# An antibody Fv against Enterococcus DsrE

The starting design was an antibody Fv set against the sulfur reduction protein DsrE from Enterococcus, held mainly by its heavy chain. All structures and effects on binding here are a model's predictions, not measurements.

Target sequence: MKVVFHVDEVEKWQEATRNIQNLLNLVQDAEIVLVANGSGVQSYQLEHAQKFISKYPNVSFHACKNALKAFLMENAVPEGVTVVSAGVLDLIQLQEAGFTYIKP

Starting design: VH: EVQLVQSGAEVKKPGESLKISCKGSGYTSILYLIGWVRQMPGKGLEWMGFIEFLFLDTNYAPSFQGQVTISADKSISTAYLQWSSLKASDTAMYYCARRIHNIGKYGFDSWGQGTLVTVSS VL: DIQMTQSPSSLSASVGDRVTITCRASQSVSNRLAWYQQKPGKAPKLLIYAATSLQSGVPSRFSGSGSGTDFTLTISSLQPEDFATYYCQQLRYIPWTFGQGTKVEIK

HC and LC mark the binder's heavy and light chains, and all other residues are the target's. Numbering is sequential along each chain.

CDR-H2 lay across target Leu46, Glu47 and His48 and reached the helix bearing Trp13 and Gln14. Glu47 formed a salt bridge with HC Arg99 and packed against HC Phe50 and LC Trp96, while CDR-H3 extended toward Gln45 and Ala76. Each round mutated the parent sequence, meaning the best design so far, and was compared with it.

## Round 1: HC Asp57Glu and LC Arg32Glu

Glutamate replaced both HC Asp57, which hydrogen-bonded to and packed against His48, and LC Arg32, which grazed Gln50. The variant was predicted to bind far worse and was dropped. No reliable pose emerged. The longer acid may have overshot His48, but the LC charge reversal could also have been responsible.

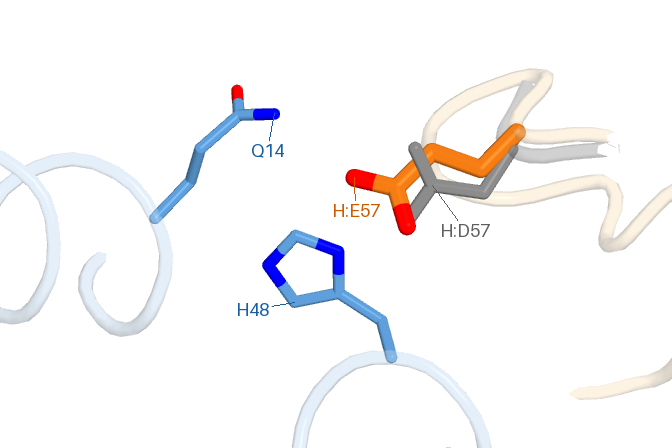
HC Asp57Glu laid onto the parent's pose near Gln14 and His48, with the old side chain gray, the new orange and target residues blue. Here and below, any dashes link polar atoms that lie close in one sampled model; a bond that most other predictions lack is treated as absent in the text.

## Round 2: HC Phe50Tyr and Glu52Asp

Tyrosine replaced HC Phe50, which rested on Glu47. Aspartate replaced HC Glu52, which packed against Leu46 and Glu47 and hydrogen-bonded to the backbone of Glu47 and His48. The computed result was a far poorer binder, so the parent stayed. Its placement was uncertain. Aspartate may have fallen short of the backbone, or the added hydroxyl may have crowded Glu47.

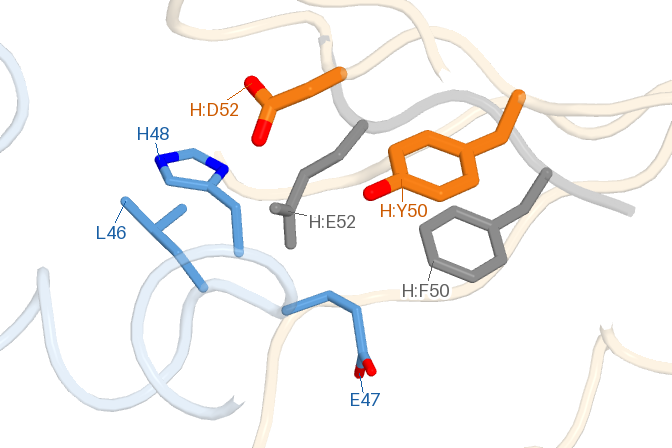
HC Glu52Asp and Phe50Tyr beside Leu46, Glu47 and His48.

## Round 3: HC Leu31Phe

With phenylalanine in place of HC Leu31, the CDR-H1 contact with Gln42, the modelled hold on the target loosened greatly. The mutation was discarded. It gave no dependable pose, perhaps because a rigid ring fitted poorly where leucine had sat.

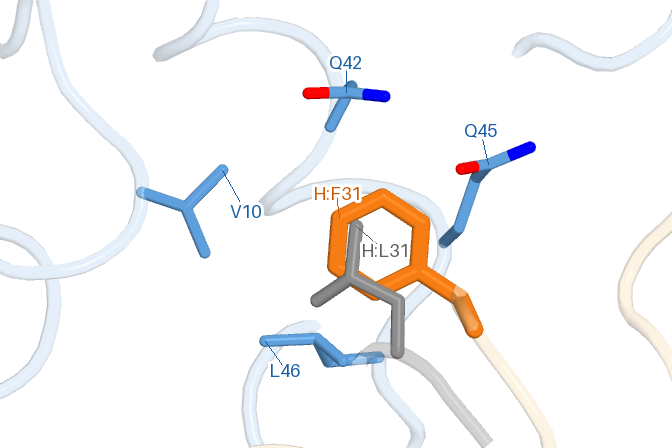
HC Leu31Phe near Val10, Gln42, Gln45 and Leu46.

## Round 4: HC Asp57Asn

Asparagine replaced HC Asp57, the partner of His48. This sequence was expected to bind much more loosely and was set aside. The model could not place it with confidence. Since asparagine is nearly the same size but neutral, the carboxylate probably mattered to the histidine contact.

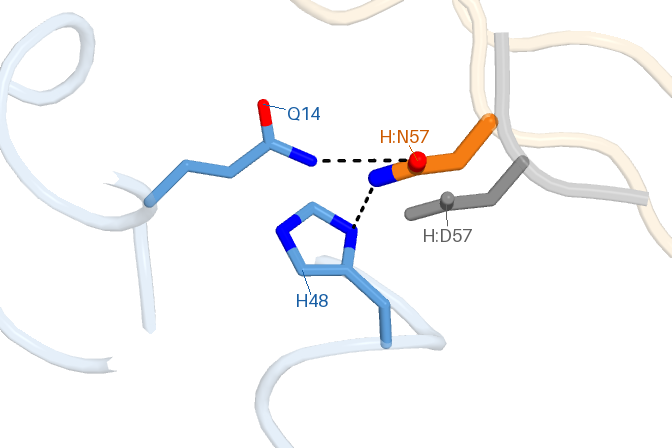
HC Asp57Asn near Gln14 and His48.

## Round 5: HC Phe55Asn and LC Ile94Phe

Asparagine replaced HC Phe55, which lay against Glu11, Trp13, Gln14 and His48, and phenylalanine replaced LC Ile94, which brushed Glu47. Predicted binding was far worse, and neither mutation was kept. No pose was trustworthy. Losing the broad ring at HC 55 seemed the likelier cause, though it was not isolated.

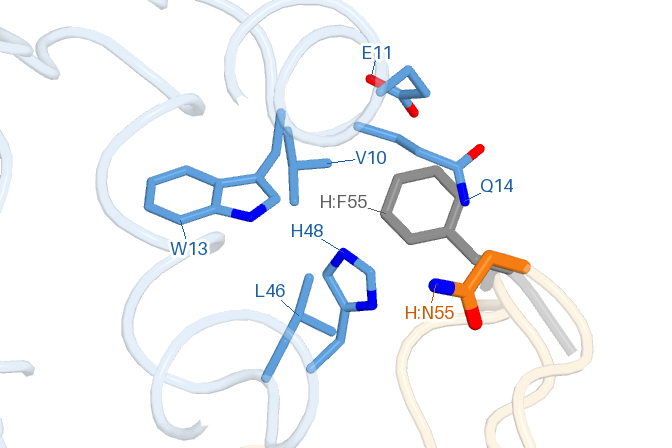
HC Phe55Asn laid onto the parent's pose near Trp13, Gln14 and His48.

## Round 6: HC Phe55Asn and His101Thr

Asparagine in place of HC Phe55 was now paired with threonine in place of HC His101, which only skimmed Gln45. The variant was modelled as a far weaker binder, leaving the parent unchanged. Again the pose was unresolved. The shared mutation suggested that a small polar side chain could not substitute for the ring.

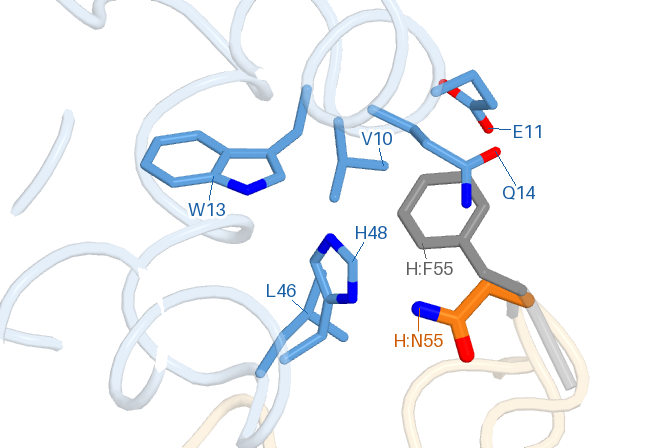
HC Phe55Asn overlaid on the parent's pose beside Trp13, Gln14 and His48.

## Round 7: HC Leu54Ile

With isoleucine in place of HC Leu54, which packed against Leu46, the predicted hold tightened. This became the parent sequence. HC Ile54 kept Leu46 and added Val10, so the gain plausibly came from covering two hydrophobic residues with one side chain.

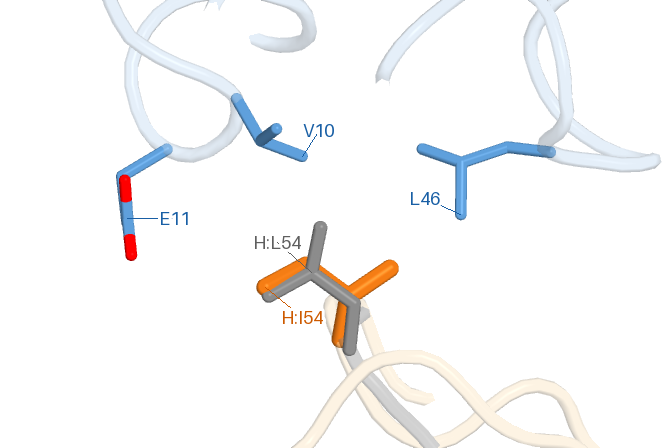
HC Leu54Ile near Val10, Glu11 and Leu46.

## Round 8: HC Asp57Tyr and Gly104Leu

Tyrosine replaced HC Asp57 at His48, and leucine replaced HC Gly104, which scarcely reached Ala76. The sequence was computed to bind more loosely and was not kept. HC Leu104 packed against Ala76, and HC Tyr57 against Glu47 and His48. However, the hydrogen bond to His48 vanished and HC Phe55 lost its contact there, which probably outweighed the new packing.

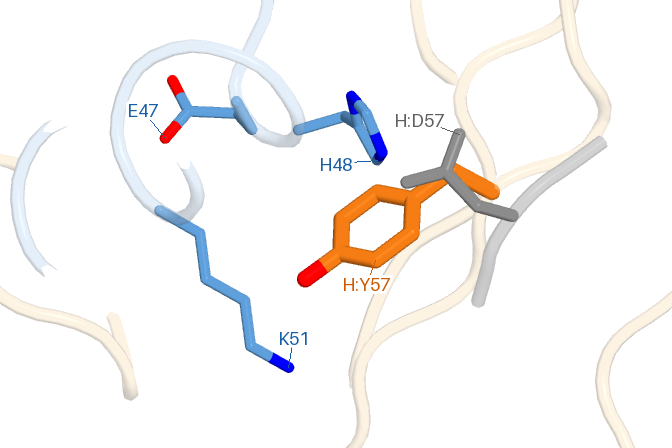
HC Asp57Tyr near Glu47, His48 and Lys51.

## Round 9: HC Leu31Tyr and LC Arg92Phe

Tyrosine replaced HC Leu31 on Gln42. Phenylalanine replaced LC Arg92, initially salt-bridged to Glu79 but only grazing it in this parent. The prediction was far worse binding, and the pair was dropped. No convincing pose formed. Round 3 made the ring at HC 31 suspect, although the LC mutation may have contributed.

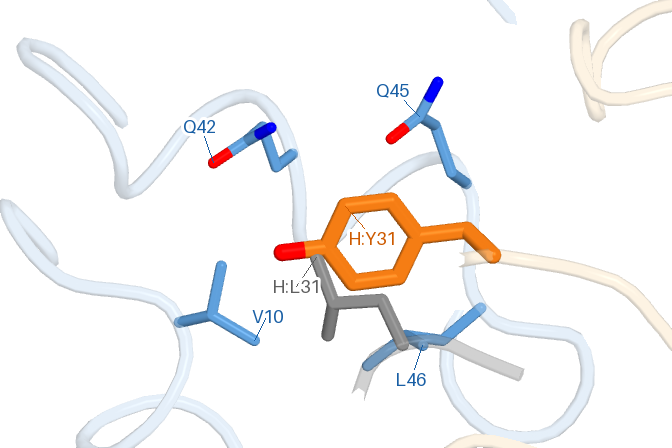
HC Leu31Tyr near Val10, Gln42, Gln45 and Leu46.

## Round 10: HC Phe55Tyr and LC Ile94Phe

Tyrosine replaced HC Phe55 beside Trp13, and phenylalanine replaced LC Ile94 at the fringe of Glu47. The variant was a worse predicted binder, so the parent stood. HC Tyr55 hydrogen-bonded to the Val10 backbone and kept Gln14 and His48, but lost Glu11 and Trp13. LC Phe94 made no lasting contact, while HC Asn59 gained a hydrogen bond to Lys51. The new polar contacts may not have repaid the lost packing.

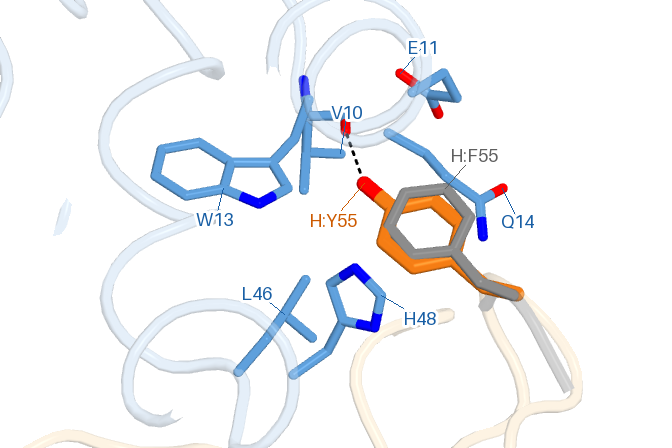
HC Phe55Tyr among Val10, Glu11, Trp13, Gln14 and His48.

## Round 11: HC Glu52Lys

With lysine in place of HC Glu52, which bonded to the backbone of Glu47 and His48, the computed hold loosened sharply. The mutation was rejected, and no credible pose was found. Backbone NH groups at the start of a helix suit a carboxylate, whereas lysine cannot accept their hydrogen bonds, a likely explanation here.

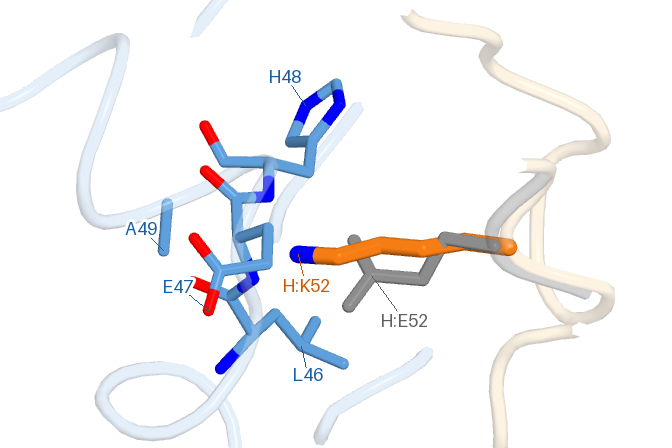
HC Glu52Lys laid onto the parent's pose near Leu46, Glu47 and His48.

## Round 12: HC His101Asn and Gly104Leu

Asparagine replaced HC His101, which in this parent bonded to the Gln45 backbone and packed against Gln45 and Leu46. Leucine replaced HC Gly104 near Ala76. The sequence was predicted to bind more tightly and became the parent.

HC Asn101 preserved the histidine's contacts, HC Leu104 covered Asn75 and Ala76, and HC Ile103 gained Val77 and a hydrogen bond from its own backbone to Gln45. CDR-H3 apparently settled more closely onto the target, though neither mutation could be credited alone.

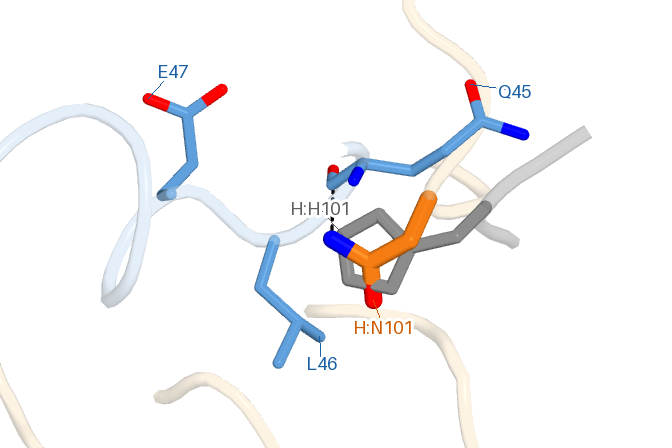
HC His101Asn near Gln45, Leu46 and Glu47.

## Round 13: HC Ile54Met and Ile103Leu

Methionine replaced HC Ile54 on Val10 and Leu46. Leucine replaced HC Ile103, which lay against Gln45, Ala76, Val77 and Pro78. Modelled binding was better, and both mutations were carried forward. Each position kept its partners, and HC Phe55 gained Leu46. A finer hydrophobic fit was possible, but such similar contacts did not establish the cause.

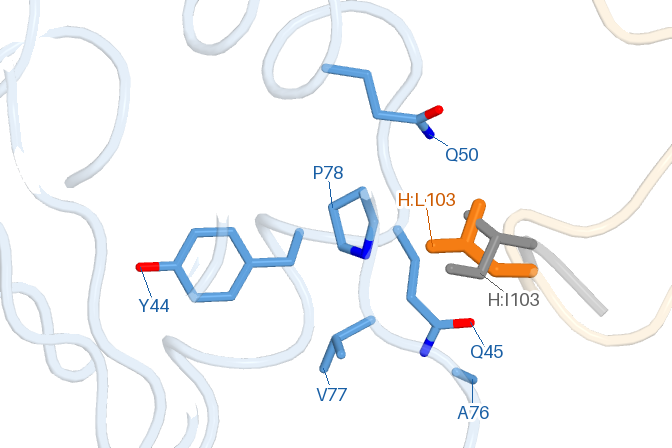
HC Ile103Leu near Gln45, Ala76, Val77 and Pro78.

## Round 14: HC Leu31Tyr and Leu104Met

Tyrosine replaced HC Leu31 on Gln42, and methionine replaced HC Leu104 on Asn75 and Ala76. The variant was expected to be a far worse binder and was discarded. Both kept their contacts, and HC Tyr31 added Val10, so the contacts did not explain the decline. Still, every variant with a ring at HC 31 had fared much worse.

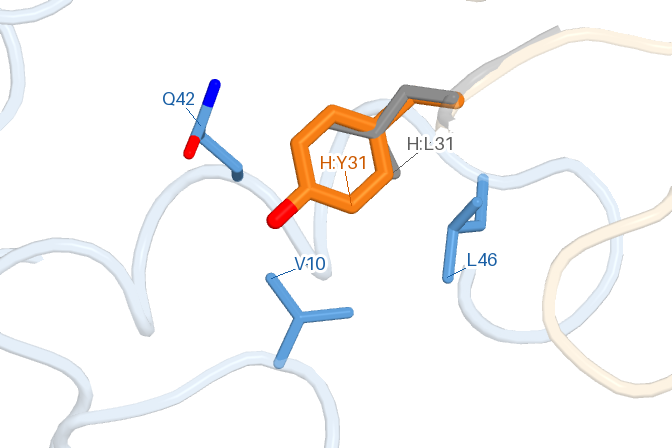
HC Leu31Tyr near Val10, Gln42 and Leu46.

## Round 15: HC Leu104Phe and LC Arg32His

With phenylalanine in place of HC Leu104, on Asn75 and Ala76, and histidine in place of LC Arg32, at the edge of Gln50, the predicted hold loosened. The parent was retained. HC Phe104 touched only Ala76, and LC His32 had no stable partner. HC Met54 gained Glu11, but HC Asn101 lost Leu46 and its bond to the Gln45 backbone. The bulkier ring may have displaced CDR-H3.

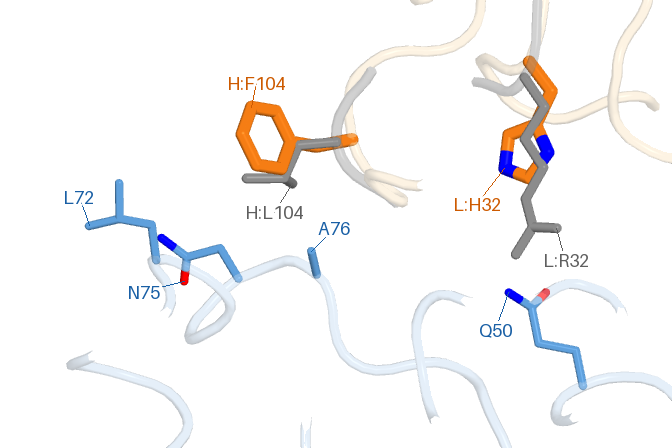
HC Leu104Phe and LC Arg32His near Gln50, Asn75 and Ala76.

## Round 16: HC Asn101Leu

Leucine replaced HC Asn101, which bonded to the Gln45 backbone and packed against Gln45 and Leu46. This sequence was computed to bind more loosely and was not adopted. HC Leu101 kept the packing and bonded to Gln45 through its own backbone, while HC Leu103 lost Val77. A polar side chain probably helped to seat the loop.

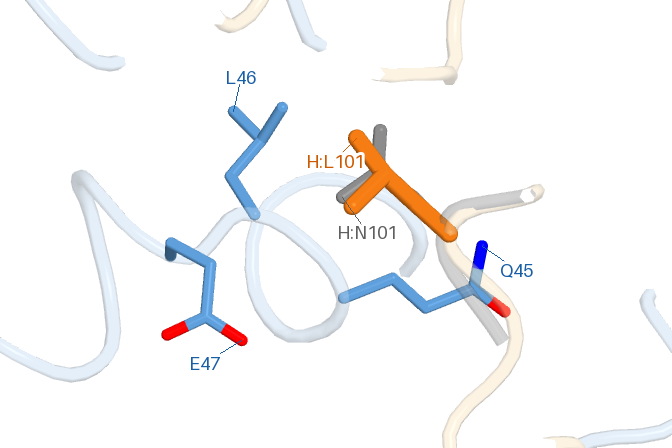
HC Asn101Leu near Gln45, Leu46 and Glu47.

## The final design

The best design came from round 13 and differed from the start by HC Met54, Asn101, Leu103 and Leu104. It was predicted to bind far better than the start, with a confidently modelled interface.

Final design: VH: EVQLVQSGAEVKKPGESLKISCKGSGYTSILYLIGWVRQMPGKGLEWMGFIEFMFLDTNYAPSFQGQVTISADKSISTAYLQWSSLKASDTAMYYCARRINNLLKYGFDSWGQGTLVTVSS VL: DIQMTQSPSSLSASVGDRVTITCRASQSVSNRLAWYQQKPGKAPKLLIYAATSLQSGVPSRFSGSGSGTDFTLTISSLQPEDFATYYCQQLRYIPWTFGQGTKVEIK

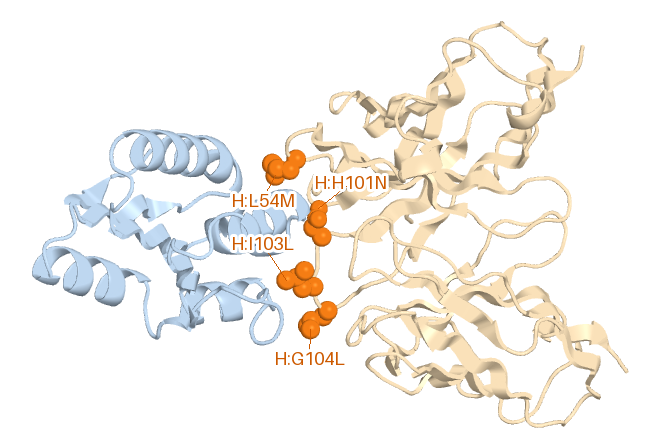
The whole final complex, with the target pale blue, the binder pale orange and side chains that differ from the start as orange spheres.

## What this target wants from a binder

The predictions favored a polar core around target Gln45 to His48. This meant glutamate at HC 52 for the backbone of Glu47 and His48, aspartate at HC 57 for the His48 side chain, and a hydrogen-bonding residue such as asparagine at HC 101 for the Gln45 backbone. HC Arg99, HC Phe50 and LC Trp96 surrounded Glu47 in both the starting and final designs, though none was tested alone.

Around that core, they favored hydrophobic packing: leucine at HC 31 against Gln42, methionine or isoleucine at HC 54 across Val10 and Leu46, phenylalanine at HC 55 against Trp13, Gln14, Leu46 and His48, and leucines at HC 103 and 104 along the loop from Asn75 to Pro78.

Single mutations argued against phenylalanine at HC 31, lysine at HC 52, asparagine at HC 57 and leucine at HC 101. Paired mutations argued, less directly, against changing the length of either acid, adding polarity at HC 55, or putting a ring at HC 57 or 104. No variant with an LC mutation improved predicted binding, but each also carried an HC mutation, so that chain's potential remained open.